Q: A phenylalanine, with two more nearby, marks this largely helical site on the checkpoint kinase BUB1. What do the predictions say about mutating a minibinder against it?

The BUB1 target: MFEAHMQSYKGDDPLGEWESYMRWVEENFPENKEYVTTLLEHLMKEFLDKKRYHNDPRFINYCLKFAECNSDLHQFFEFLYNHGIGTQAAPLYVAWAGHLEGQGERQHASAVFRRGIQNQAEPRELLQQQYRWFDSETPPSDAYLERQRFAL

The starting binder: PSPSEEELQAKKERKIRFLFILFEVEVKVFKEEMEEAGEADSEETKETLEEMKETFLSQVYKVDPNPDPEVIEAAEEVIR

Co-folded model of the target and the binder:
Amino acid sequence: MFEAHMQSYKGDDPLGEWESYMRWVEENFPENKEYVTTLLEHLMKEFLDKKRYHNDPRFINYCLKFAECNSDLHQFFEFLYNHGIGTQAAPLYVAWAGHLEGQGERQHASAVFRRGIQNQAEPRELLQQQYRWFDSETPPSDAYLERQRFAL
Amino acid sequence: PSPSEEELQAKKERKIRFLFILFEVEVKVFKEEMEEAGEADSEETKETLEEMKETFLSQVYKVDPNPDPEVIEAAEEVIR
């Protein structure tokens, strides 16, 4: 029914129609995660090549929901970035850096944060706050070595 | 039959669909770029499309050494 609706849809915001349907499905069938995943796959097929939506916060939110369903996040984040998708959206960089941090790749995660700041991704406050929090969790090995010199 | 075997197969199929989604988008974007450049029918464009298909199929075989032949046929259709 929804796919037939979208084939005949003549309005100017097809992503808005998808968003309304996705919210309705999540509210009414929250246990059916397989169906939500299938819808996310269709949403990706429909919009990933649509330049108009590449930095639309609604679309980036769905890209991140799709990423949560996928085990190869590195390939997906690289794909998004290389195609300019979400490069102006702070949530992309936060999710990407968080994944890299979870993989133990702290220097790469730091580079991803800096890349987002350099691209002036919005909201800038979110990105800067997350980067400061990330940086404060850097292991204290250099500080530890410095204190060891003064302790002996 | 073990539900874990069905779950394993479903995970393979989902990963292949993920790879196919990315492949389709990359081909569509490349074709549009080549059309804008006046290179849509060049031999270089055809060679690049074939390489994109081969790269995609290589990734598919790493996920499933015996993929559904329809995946291969669909990939050929994408670049046609």

A: Every gain, loss or tie here, like every structure, is a computational estimate rather than a measurement. Each mutant is made from the running best and compared with it.

Q: On the binder's first helix, Arg14, Arg17 and Glu24 form salt bridges with BUB1's Glu34, Glu41 and Lys45 respectively, while Leu19 grazes its Gln75. Do Arg14→Lys, Arg17→Asp, Leu19→Met and Glu24→Asp together raise, lower or preserve binding?

A: They lower predicted binding sharply. Those salt bridges vanish, and Met19 still only grazes Gln75. Placing an acid near Glu41 and shortening the reach to Lys45 may both cost something, but neither is tested alone.

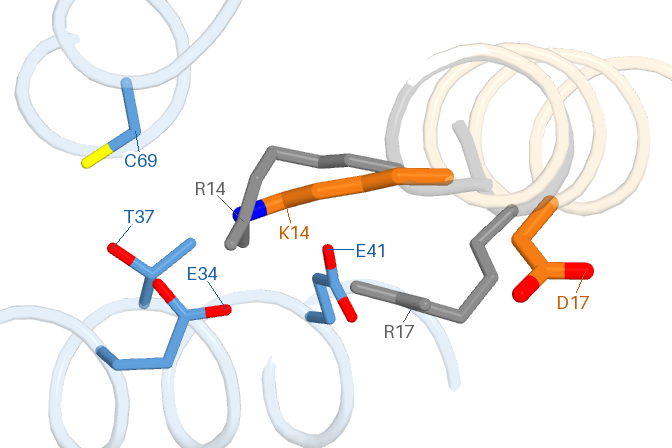
Arg14→Lys and Arg17→Asp near Glu34, Thr37 and Glu41, with old side chains gray, new ones orange and target residues blue. Here and below, any dashes link polar atoms that lie close in one sampled model; the discussion ignores those that don't recur across predictions.

Q: Binder Leu22 rests against BUB1's Gln75, Phe76 and Phe79. After Leu22→Ala, does the binder attach better?

A: No, it is predicted to attach far less well. No reliable bound arrangement emerges. A lone methyl group probably leaves this aromatic patch unfilled.

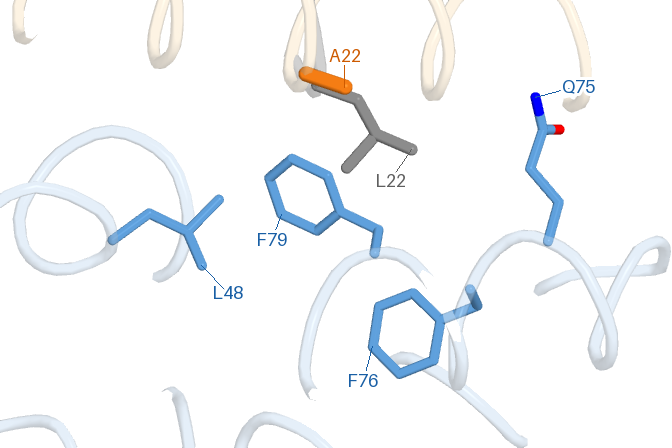
Leu22→Ala with the target's Gln75, Phe76 and Phe79.

Q: Binder Phe18 lies against BUB1's Phe66, Asn70 and Phe76. Can the Phe18→Ile mutant out-bind the running best?

A: No, it ties in the predictions and is not kept. Isoleucine retains Phe66 and Asn70 and trades Phe76 for Leu73, suggesting that hydrophobic bulk can serve here without a ring.

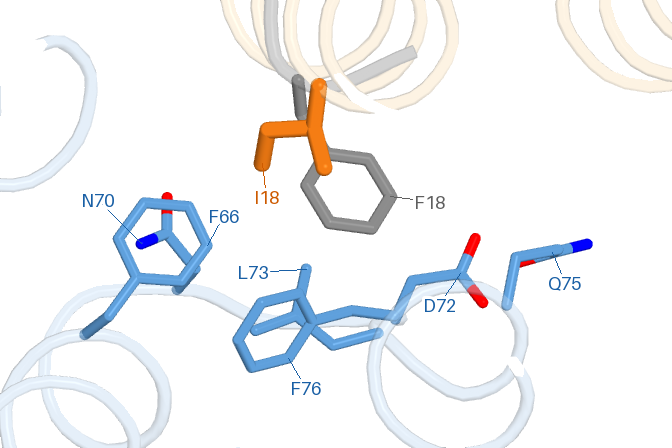
Phe18→Ile with the target's Phe66, Asn70, Leu73 and Phe76.

Q: Binder Glu26 touches BUB1's Phe79 and His83. Would Glu26→Tyr help or hurt?

A: It is predicted to hurt badly. The complex cannot be modelled with confidence, so contacts offer no explanation, though the ring may be too bulky.

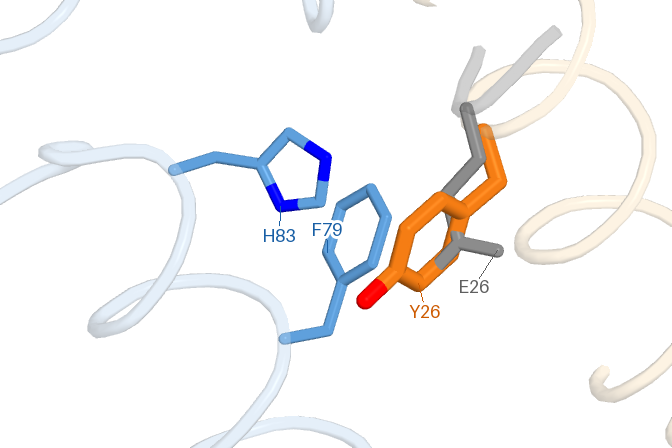
Glu26→Tyr with the target's Phe79 and His83.

Q: Binder Lys28 pairs with BUB1's Asp49. Combine Lys28→Asn with Arg17→Tyr, Leu22→Met and Glu24→Asp, at the positions facing Glu41, the aromatic patch and Lys45. Would one anticipate weaker binding?

A: Yes, much weaker binding is expected, with no dependable placement on BUB1. Charge pairs and central packing change at once, so no single mutation can be blamed.

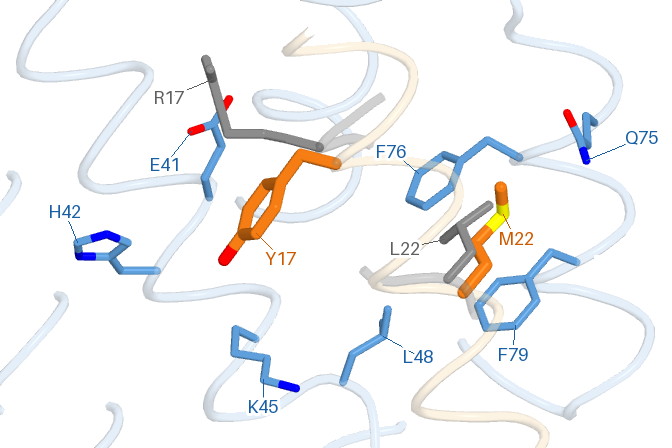
Leu22→Met and Arg17→Tyr with the target's Glu41, Gln75, Phe76 and Phe79.

Q: Binder Val29 only brushes BUB1's Asp49. Should Val29→Leu be avoided?

A: No, it boosts predicted binding and becomes the running best. Leucine reaches Asp49, Lys51 and His83, probably covering surface that valine is too short for. The gain comes even though binder Lys28 loses its salt bridge.

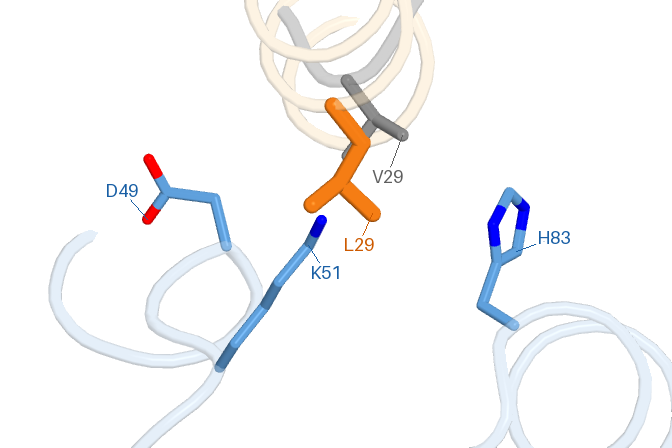
Val29→Leu with the target's Asp49, Lys51 and His83.

Q: Binder Lys28 now simply leans on BUB1's Asp49. What does Lys28→Arg do to binding?

A: It preserves predicted binding and is not adopted. Arginine forms a salt bridge with Asp49 and a hydrogen bond to the target's Lys45 backbone, but these may barely repay the cost of shedding water.

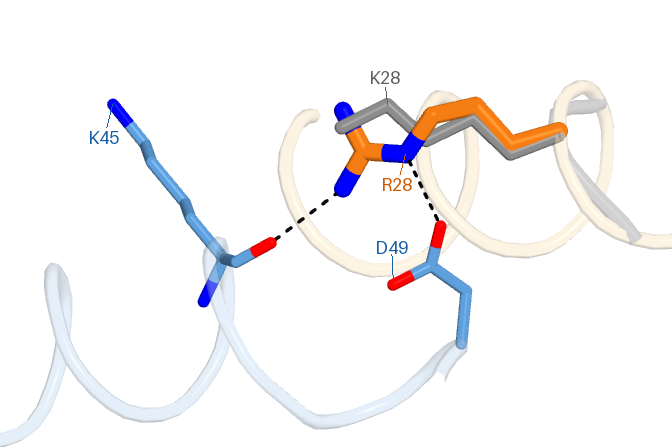
Lys28→Arg with the target's Lys45 and Asp49.

Q: Back to binder Leu22, against BUB1's Gln75, Phe76 and Phe79. Does Leu22→Val make the binder attach better?

A: No, computed attachment is far weaker. Valine keeps only Phe79. Like alanine, it seems too short to span the patch.

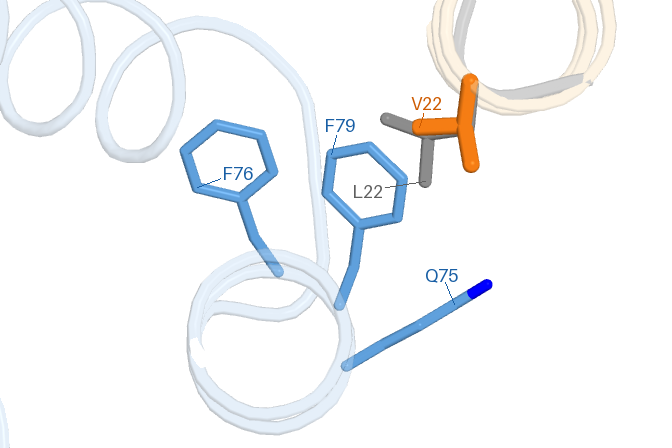
Leu22→Val with the target's Gln75, Phe76 and Phe79.

Q: Binder Ile21 sits against BUB1's Glu41 and Lys45. Can the Ile21→His mutant beat the running best?

A: No, it is predicted to fall far short. Histidine touches Lys45 and hydrogen-bonds to its backbone but loses Glu41. A polar ring probably fits poorly against the greasy stems of these charged side chains.

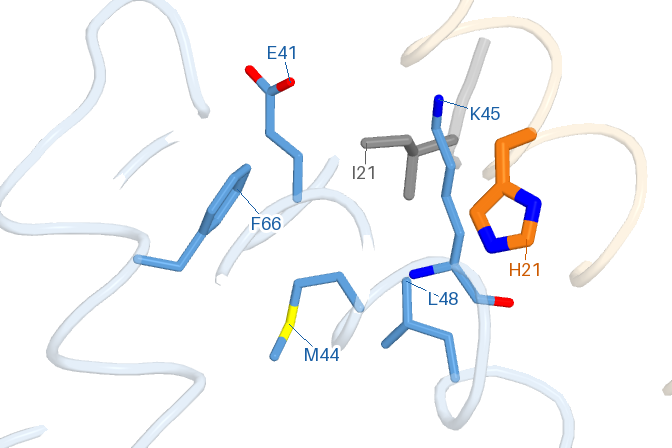
Ile21→His with the target's Glu41, Met44, Lys45 and Phe66.

Q: Binder Glu5 is off the interface, Lys15 touches BUB1's Asp72, Val25 meets its Leu48, Asp49 and Phe79, and Lys28 meets Asp49. Would Glu5→Pro, Lys15→Arg, Val25→Ala and Lys28→Arg together help or hurt?

A: They help predicted binding, and all enter the running best. Arg15 gains a salt bridge with Asp72 and a hydrogen bond to Gln75. Ala25 keeps Leu48 and Phe79, Arg28 stays on Asp49, and Pro5 makes no contact. Binder Ile21 also reaches the target's Met44, perhaps because the helix settles closer, but the credit cannot be divided.

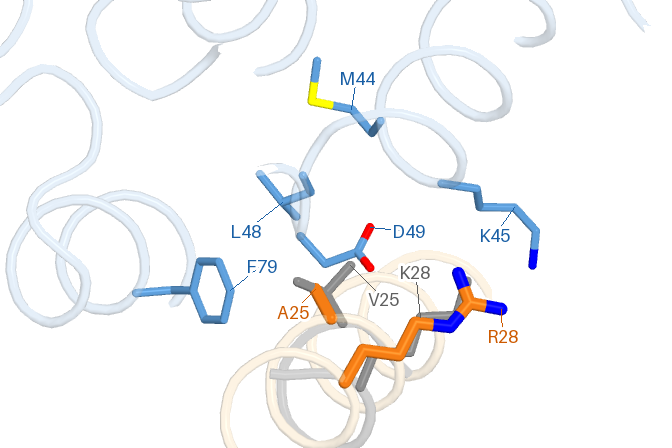
Val25→Ala and Lys28→Arg with the target's Leu48, Asp49 and Phe79.

Q: Glu43, on the binder's second helix, has no lasting contact with BUB1. Would one expect Glu43→Pro to bind less well?

A: No, comparable binding is expected, and it is not kept. Proline makes no contact either, and although it can disrupt helices, it appears tolerated here.

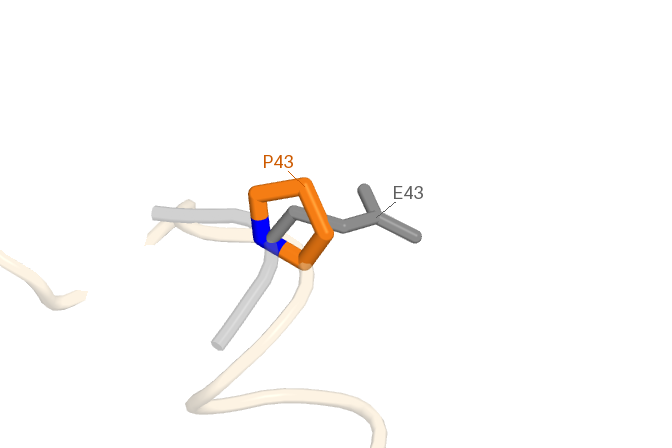
Glu43→Pro, with no target residue close enough to be drawn.

Q: Binder Arg15 and Arg17 pair with BUB1's Asp72 and Glu41, Ala25 touches its Leu48 and Phe79, and Arg28 its Asp49. Should the combination of Arg15→Phe, Arg17→Asn, Ala25→Val and Arg28→Gln be avoided?

A: Yes, predicted binding drops steeply, and no trustworthy complex emerges. Stripping positive charge from opposite the target's acids is a plausible cause, though no mutation is isolated.

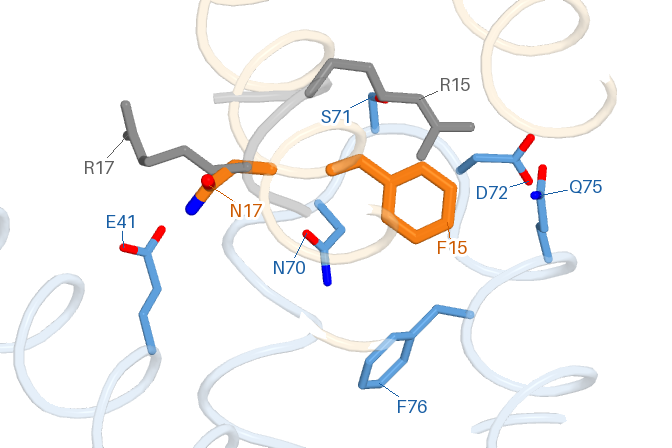
Arg15→Phe and Arg17→Asn with the target's Glu41, Asp72 and Gln75.

Q: Binder Arg28 touches BUB1's Asp49, close to its like-charged Lys50, while binder Glu6, Glu35 and Asp68 are off the interface. How do Glu6→Arg, Arg28→Lys, Glu35→Arg and Asp68→Ser affect binding?

A: They preserve it in the predictions and are not retained. Lys28 still touches Asp49 and the others stay clear, again suggesting that either basic residue serves at 28.

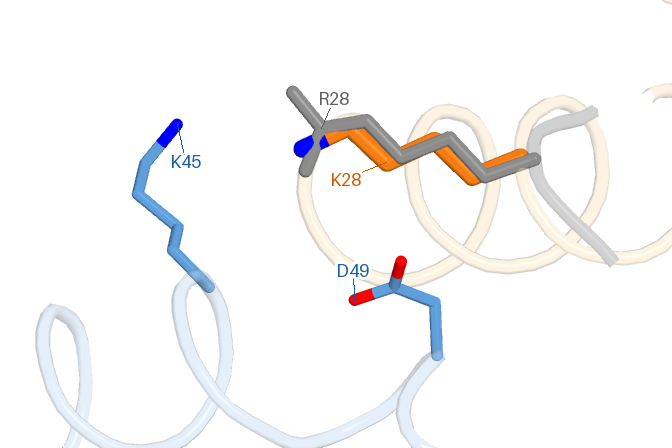
Arg28→Lys with the target's Lys45 and Asp49.

Q: Binder Leu22 still meets BUB1's Gln75, Phe76 and Phe79. After Leu22→Ile, does the binder attach better?

A: Yes, it attaches better as modelled and becomes the running best. Isoleucine keeps the same partners, while binder Phe18 adds the target's Leu73 and Arg15 hydrogen-bonds to the backbone of its Ser71 and Asp72. The same bulk, differently branched, may seat the helix more snugly.

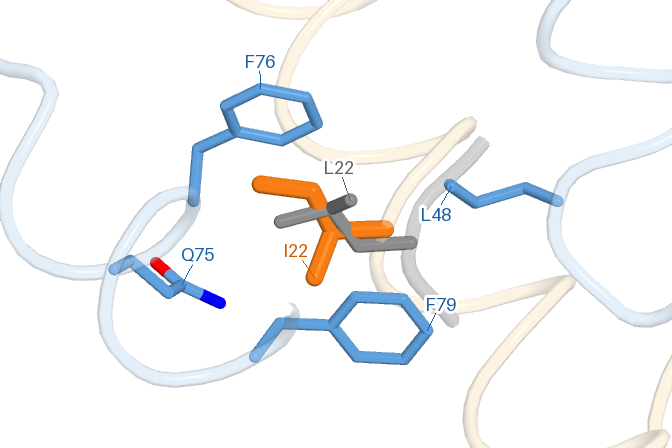
Leu22→Ile with the target's Gln75, Phe76 and Phe79.

Q: Binder Arg14 grazes BUB1's Asn70, Arg15 holds its Ser71 and Asp72, Ala25 meets Leu48 and Phe79, and Leu29 touches Asp49, Lys51, His54, Phe79 and His83. Can a mutant with Arg14→Ile, Arg15→Ala, Ala25→Val and Leu29→Met out-bind the running best?

A: No, its predicted binding falls far short. Ala15 loses the backbone hydrogen bonds and Met29 loses Lys51 and His54, while Ile14 remains marginal and Val25 keeps alanine's partners. Loosening both ends of the interface may explain it.

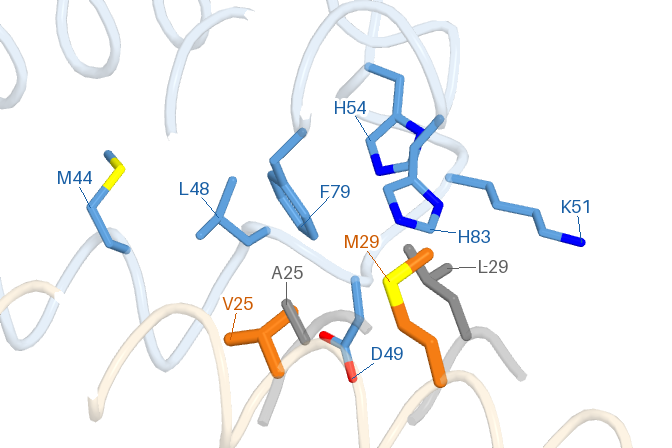
Leu29→Met and Ala25→Val with the target's Leu48, Lys51, His54, Phe79 and His83.

Q: Binder Arg17 pairs with BUB1's Glu41, and Ile21 contacts its Glu41, Met44, Lys45 and Phe66. Binder Glu32 skims the target's Asp49 and Lys51, and Gln59 hydrogen-bonds to its Gln75. Would Arg17→Lys, Ile21→Ala, Glu32→Asp and Gln59→Asn help or hurt?

A: Together they are predicted to hurt greatly. Ala21 keeps only Glu41, the salt bridge and hydrogen bond disappear, and Asp32 loses touch. Every replacement is shorter, so lost reach is a likely shared cause.

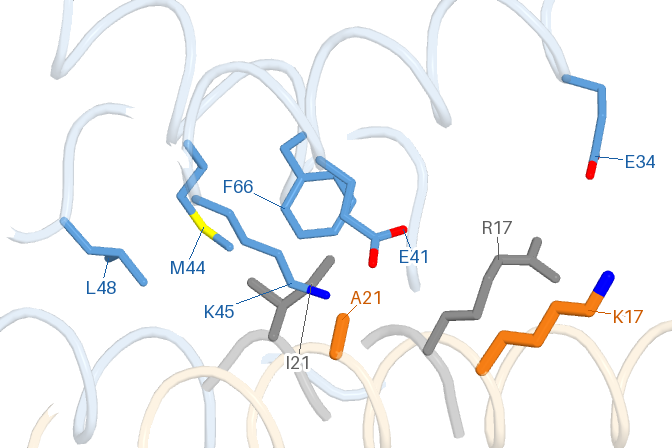
Ile21→Ala and Arg17→Lys with the target's Glu41, Met44, Lys45 and Phe66.

Q: Take binder Glu32 alone, skimming BUB1's Asp49 and Lys51. Would one anticipate weaker binding from Glu32→Arg?

A: No, similar binding is expected, and the running best stands. Arginine gains a salt bridge and a backbone hydrogen bond with Asp49, which probably count for little at this exposed edge.

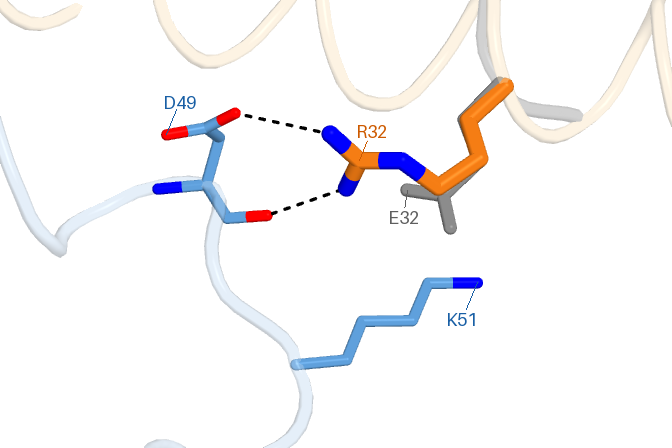
Glu32→Arg with the target's Asp49 and Lys51.

Q: Binder Ile22 lies against BUB1's Gln75, Phe76 and Phe79. Should Ile22→Tyr be avoided?

A: Yes, predicted binding drops, though less than with alanine or valine, so isoleucine stays. Tyrosine adds Phe66 and a hydrogen bond to Asn70, but binder Arg15 loses its backbone hydrogen bonds. The larger ring may shift the helix.

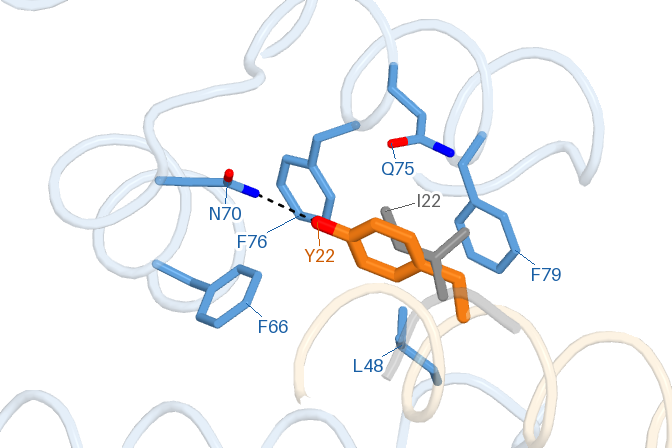
Ile22→Tyr with the target's Phe66, Asn70, Gln75, Phe76 and Phe79.

Q: Which design comes out best overall?

A: The one carrying Glu5→Pro, Lys15→Arg, Leu22→Ile, Val25→Ala, Lys28→Arg and Val29→Leu. It is predicted to bind far better than the start, with a confidently modelled interface.

Its sequence: PSPSPEELQAKKERRIRFLFIIFEAEVRLFKEEMEEAGEADSEETKETLEEMKETFLSQVYKVDPNPDPEVIEAAEEVIR

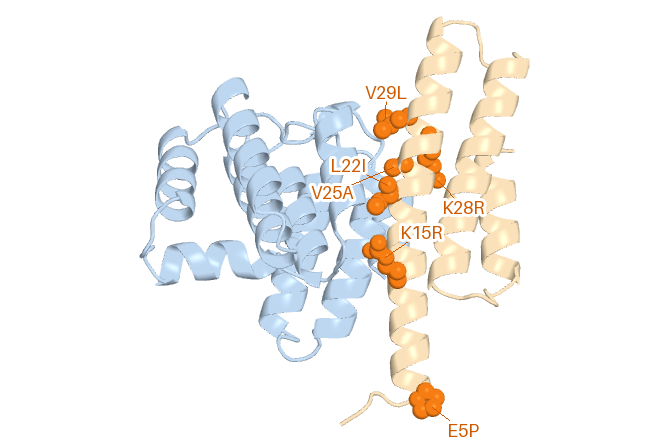
The final complex, with the target pale blue, the binder pale orange and side chains that differ from the start as orange spheres.

Q: So what does BUB1 want from a binder?

A: The predictions favor one helix laying well-sized hydrophobic side chains across the target's Phe66, Phe76 and Phe79. On the binder, that means isoleucine at 22, ahead of leucine, with phenylalanine or isoleucine at 18, isoleucine at 21, and leucine at 29 to reach BUB1's Lys51 and His83. Alanine suffices at 25.

Around that core, the favored design sets Arg15, Arg17 and Glu24 opposite the target's Asp72, Glu41 and Lys45, and Gln59 against its Gln75, though the evidence for these comes from combined mutations. Lysine or arginine suits position 28, and extra salt bridges to BUB1's Asp49 bring no clear predicted gain.

The predictions argue against small residues or tyrosine at 22, histidine at 21, tyrosine at 26, and removing several charged partners at once.